# Designing a nanobody against a DUF2187 protein

The target is a DUF2187 domain-containing protein from Lactobacillaceae.

Target sequence: MEREFLTGTRIILRNGFKLTVRESTREIINQGLSSDRIIVTRPYLGKIQRINVEWNDMAKLVAIEENDIYQ

Starting nanobody, numbered sequentially along the chain: EVQLVESGGGLVQPGGSLRLSCAASDYVSRILITGWYRQAPGKGREFVAAIHRDGSTKYADSVKGRFTISRDNSKNTVYLQMNSLRAEDTAVYYCAAFRLRGDVDIYWGQGTQVTVSS

All structures and binding effects described here come from computation, not from measurement.

## CDR1 and CDR3

What does Ile33→Thr do in the nanobody's first binding loop, CDR1? The design underperforms the starting sequence in silico. Ile33 rests against Leu33 in a target helix, whereas the threonine variant has no reliably predicted binding mode. A smaller, more polar side chain probably covers that leucine less well.

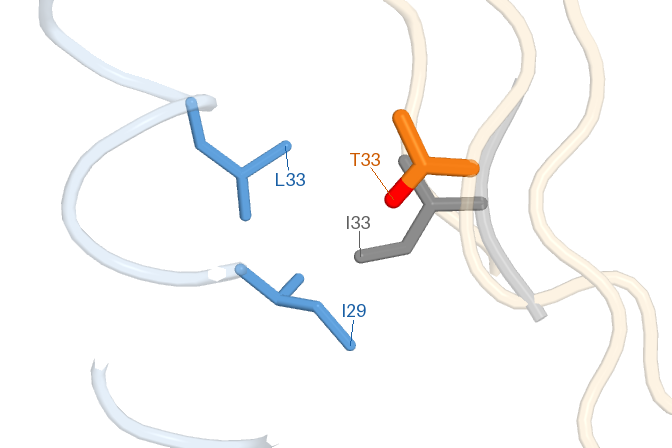
Ile33→Thr, with the old side chain in gray, the new one in orange, and target Ile29 and Leu33 in blue. Each close-up shows one of several predicted models, with close polar atoms joined by dashes; a bond that most other predictions lack is treated as absent in the text.

How does Asp105→Tyr fare in CDR3? It underperforms in silico. Asp105 forms a salt bridge with Lys60 on a target strand, and neutral tyrosine cannot supply that charge pairing. This is a plausible cause, though the new complex is too uncertain to confirm it.

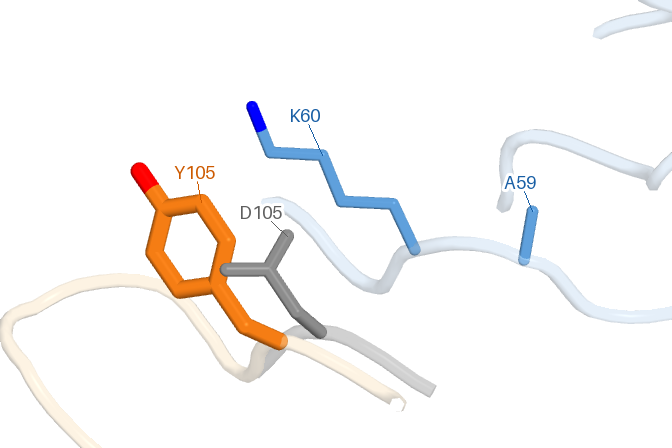
Asp105→Tyr beside target Ala59 and Lys60.

What about Asp105→Leu at the same site? This design also underperforms the start, with no dependable placement on the target. Leucine is smaller than tyrosine but equally uncharged, which points toward the missing salt bridge to target Lys60 as the shared problem.

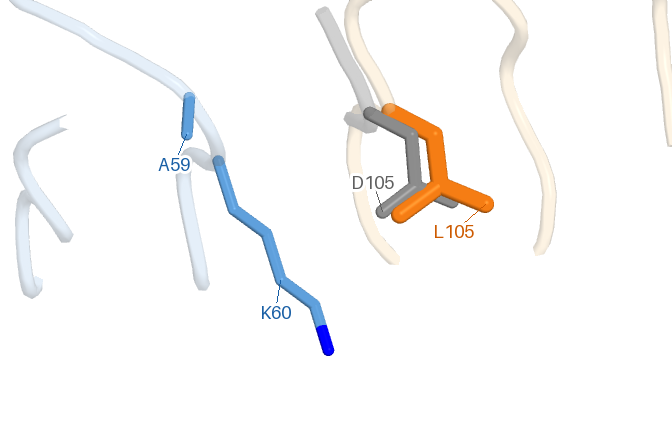
Asp105→Leu beside target Ala59 and Lys60.

One residue along, what comes of Ile106→Phe? In silico, it underperforms. Ile106 lies against target Met58, Ala59 and Leu61, and its backbone hydrogen-bonds to that of Ala59. A rigid ring may fit this spot poorly, although its contacts cannot be assigned with confidence.

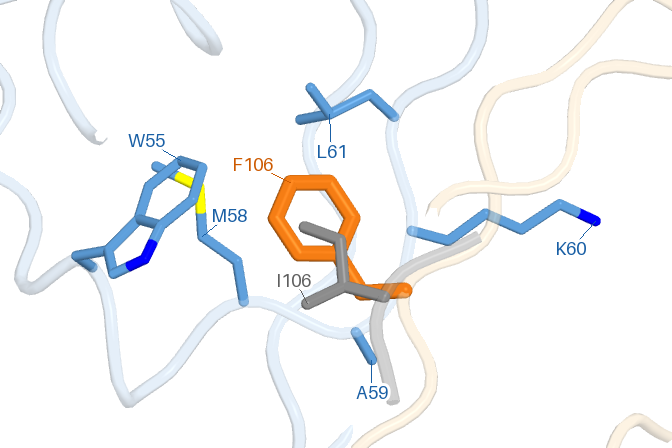
Ile106→Phe among target Trp55, Met58, Ala59, Lys60 and Leu61.

## Around target Ile29, Leu33 and Trp55

How does Lys58→Tyr/Val104→Ile, spanning CDR2 and CDR3, compare? The pair underperforms the start. Binder Lys58 touches target Leu33, while Val104 meets target Ile29 and Leu61 and shares a backbone hydrogen bond with the latter. The variant's geometry is uncertain, and neither substitution can be blamed separately.

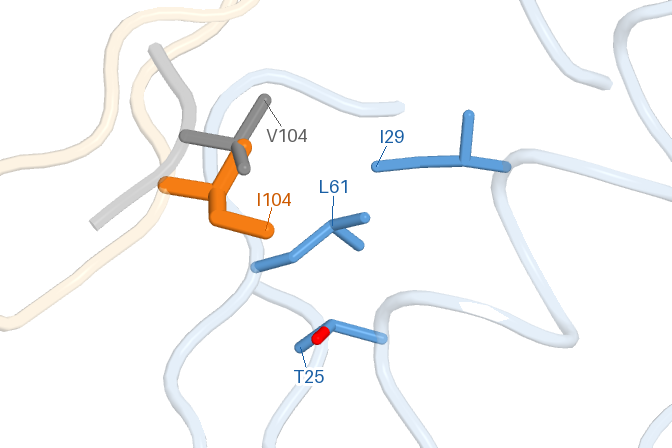
Val104→Ile with target Thr25, Ile29 and Leu61.

What happens with Ile33→Thr/Asp105→Pro, in CDR1 and CDR3? The design underperforms in silico and yields no trustworthy complex. It changes a hydrophobic partner of target Leu33 and removes a charge facing target Lys60. Proline also restricts the backbone between two residues that hydrogen-bond to the target strand, so several causes are possible.

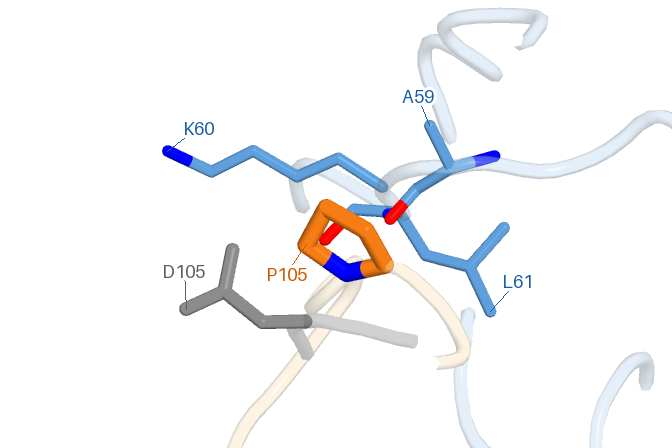
Asp105→Pro, overlaid on the earlier design's pose, with target Ala59, Lys60 and Leu61.

Does Ala50→Thr in CDR2 make a difference? Yes, it underperforms the start. Ala50 only grazes target Leu33, and a branched, polar threonine might crowd the area. Without a reliable structure for the variant, the contacts leave the reason open.

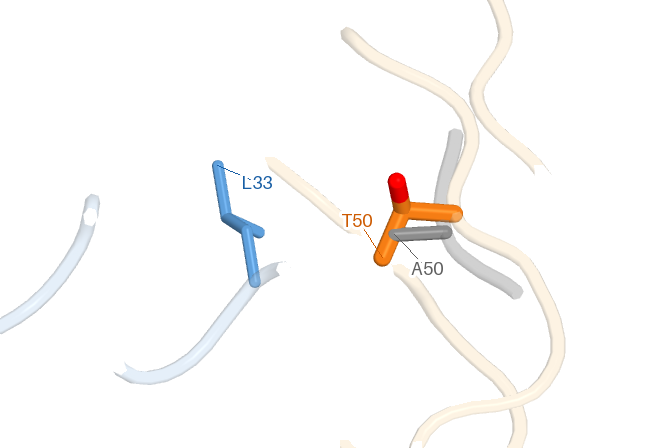
Ala50→Thr near target Leu33.

Where does Ile33→Met/Phe98→Tyr, in CDR1 and CDR3, land? It underperforms in silico, so the starting sequence remains the working design. The original residues contact target Leu33 and Trp55, respectively. Methionine adds flexibility and tyrosine a hydroxyl, either of which could disturb hydrophobic packing, but their placement is unresolved.

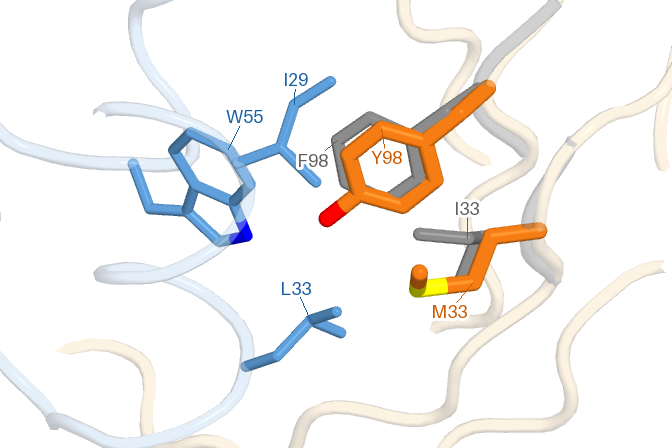
Ile33→Met/Phe98→Tyr, overlaid on the earlier design's pose, with target Ile29, Leu33 and Trp55.

What does Phe98→Leu do alone in CDR3? It outperforms the start by a wide margin in silico and becomes the working design. Phenylalanine contacts only target Trp55, while leucine reaches both Trp55 and Ile29. The smaller, branched side chain seems to fit between these helix residues better than a flat ring does.

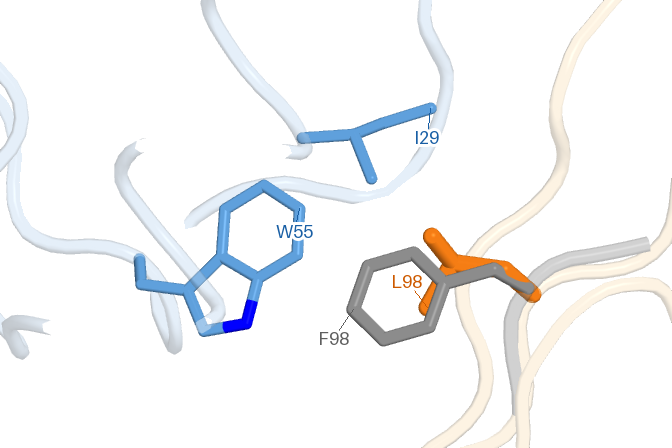
Phe98→Leu with target Ile29 and Trp55.

With Leu98 in place, how does Val104→Ile fare? It outperforms the working design and is kept. Isoleucine preserves the contact with target Ile29 and the backbone hydrogen bond to target Leu61, though packing against Leu61 drops out in this model. No new partner explains the gain, but the extra carbon may fill space beside Ile29. Its earlier showing could reflect the accompanying Tyr58 or the Phe98 background.

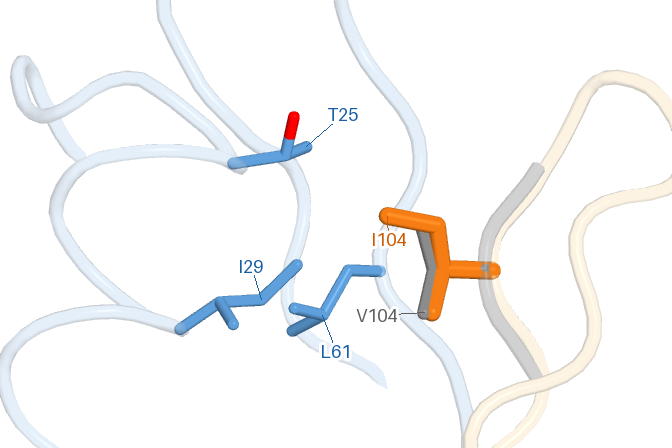
Val104→Ile beside target Thr25, Ile29 and Leu61.

What follows from Thr57→Ile/Leu98→Phe, in CDR2 and CDR3? The design underperforms heavily in silico, and its binding mode becomes uncertain. Binder Thr57 has no consistent target partner, whereas Leu98 touches target Ile29 and Trp55. The returning ring is the likelier cause, given the effect of changing position 98 alone.

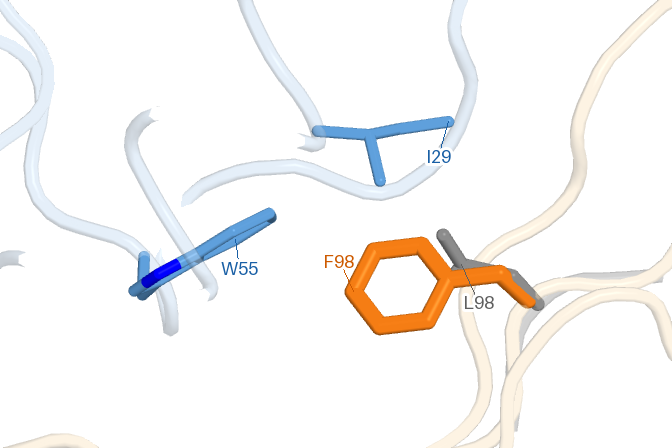
Leu98→Phe with target Ile29 and Trp55.

Back in CDR1, what is the effect of Ile33→Phe? It performs about level with the working design and is not adopted. The ring keeps the contact with target Leu33 and adds one with target Ile29, so an extra contact need not improve a prediction.

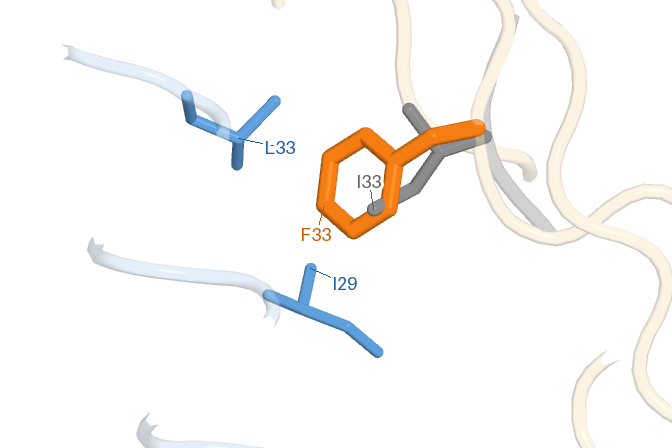
Ile33→Phe beside target Ile29 and Leu33.

## Along the target strand

How does the CDR1 and CDR3 pair Ile33→Arg/Ile106→Phe do? It greatly underperforms the working design in silico. Arg33 still touches target Leu33 and adds a hydrogen bond to the backbone of target Ile29. Phe106 retains isoleucine's contacts with target Trp55, Met58, Ala59 and Leu61, including the backbone bond. These contacts do not explain the loss, which might come from a charge in hydrophobic surroundings, a crowded ring, or both.

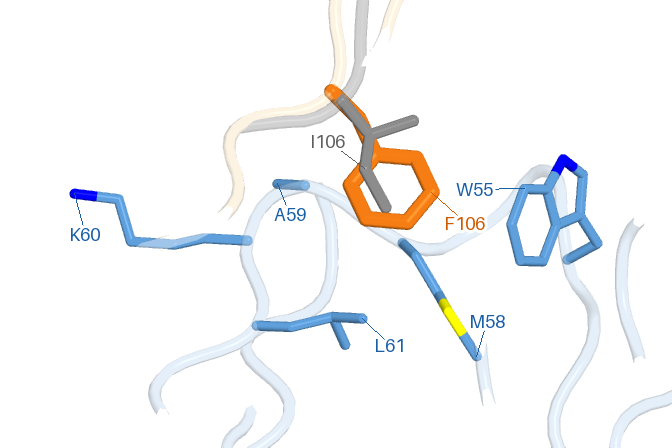
Ile106→Phe with target Trp55, Met58, Ala59, Lys60 and Leu61.

What does Asp105→Met bring to CDR3? The design underperforms in silico. Methionine lies against target Lys60 where aspartate formed a salt bridge, and binder Asp103 takes up the charge pairing. That apparently fails to compensate, consistent with the other uncharged replacements at position 105.

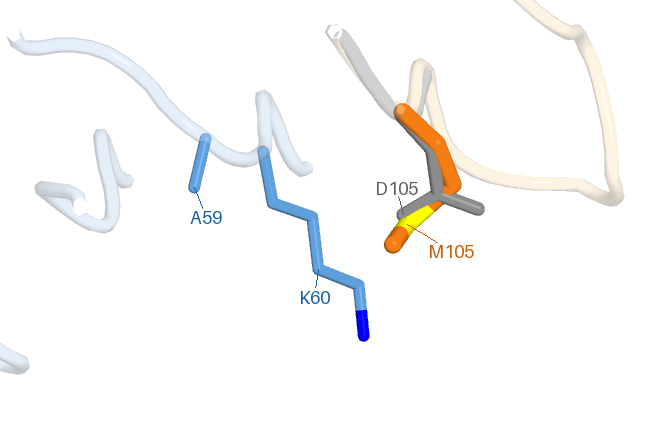
Asp105→Met near target Ala59 and Lys60.

And Ile104→Glu, next door? This one underperforms by a large margin, with no convincing arrangement of the two proteins. Ile104 leans on target Ile29 while bonding to the backbone of target Leu61. A carboxylate here would probably have to shed water without finding a favorable partner among those hydrophobic side chains.

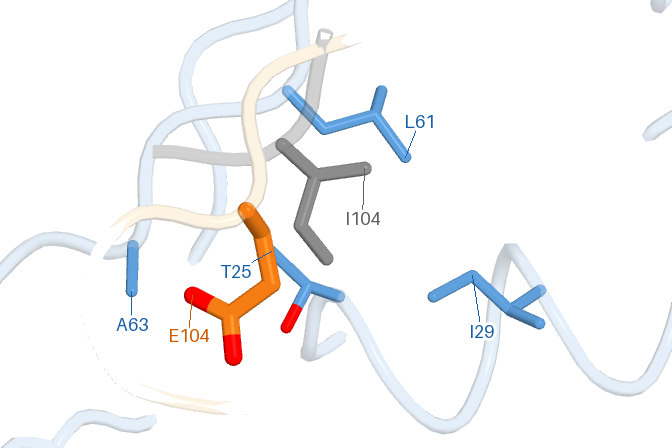
Ile104→Glu among target Thr25, Ile29, Leu61 and Ala63.

## CDR2 and its neighbors

What results from Leu32→Ile/His52→Phe, in CDR1 and CDR2? The pair outperforms the working design in silico, and both substitutions carry forward. Binder position 32 has no persistent target contact before or after. His52 has none either, but Phe52 settles against target Leu33. Added hydrophobic cover is a plausible explanation, though neither substitution is tested alone.

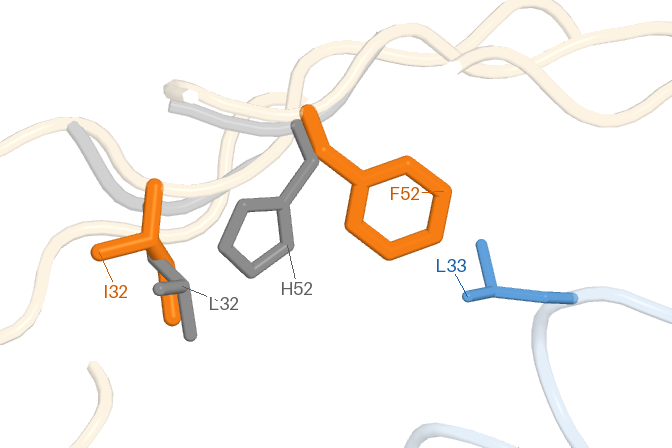
Leu32→Ile/His52→Phe with target Leu33.

How does Thr57→Ile behave by itself in CDR2? It roughly matches the working design in silico, and threonine stays. Neither side chain engages the target steadily, which supports the inference that Leu98→Phe drove the loss when the two were combined.

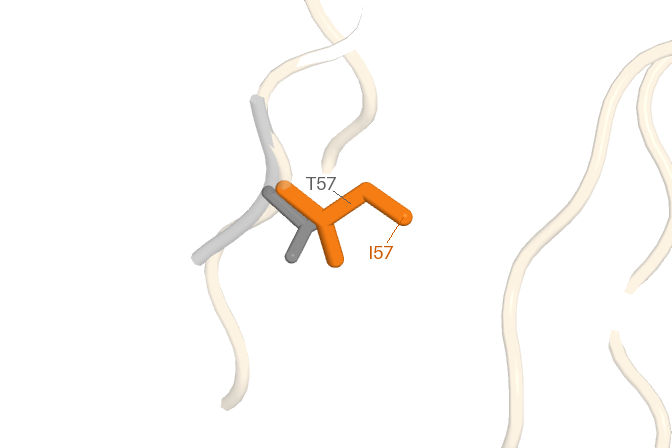
Thr57→Ile, with no target residue close enough to be drawn.

## The whole interface

The best design carries Leu32→Ile/His52→Phe/Phe98→Leu/Val104→Ile. It far outperforms the start in silico, and its interface is predicted with confidence.

Final sequence: EVQLVESGGGLVQPGGSLRLSCAASDYVSRIIITGWYRQAPGKGREFVAAIFRDGSTKYADSVKGRFTISRDNSKNTVYLQMNSLRAEDTAVYYCAALRLRGDIDIYWGQGTQVTVSS

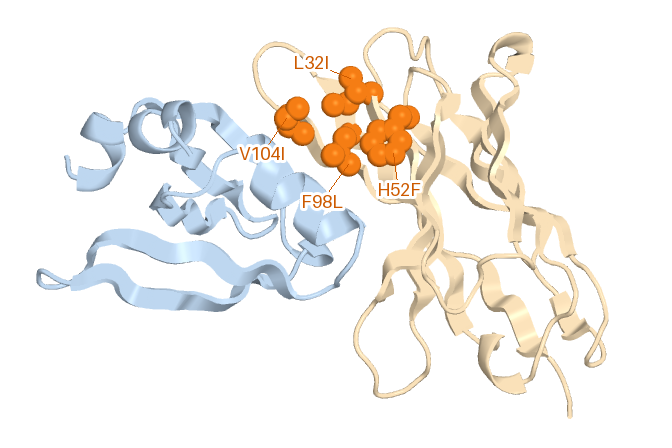
The final complex, with the target in pale blue, the binder in pale orange, and side chains that differ from the start as orange spheres.

The predictions favor a CDR3 that runs along the target strand, with backbone hydrogen bonds from binder positions 104 and 106 to target Leu61 and Ala59. They prefer isoleucine at both positions and aspartate between them, pairing with target Lys60, while binder Asp103 lies against target Lys60 and Val62. The largest predicted gain comes from leucine at binder position 98, touching target Ile29 and Trp55.

Around target Leu33, the models favor nonpolar packing, supplied by binder Ile33, Phe47, Phe52 and presumably the carbon chain of Lys58. Phenylalanine serves about equally well at binder position 33. The framework contributes too, although it is never varied: Tyr37 hydrogen-bonds to target Trp55 and the backbone of target Gly32, Trp108 contacts target Trp55 and Asn56, and Arg45 also meets Asn56.

On the binder, the predictions argue against a ring at 98 or 106, glutamate at 104, loss of the charge at 105, and threonine at 33 or 50. Arginine at 33 is suspect, though it appears only in a pair.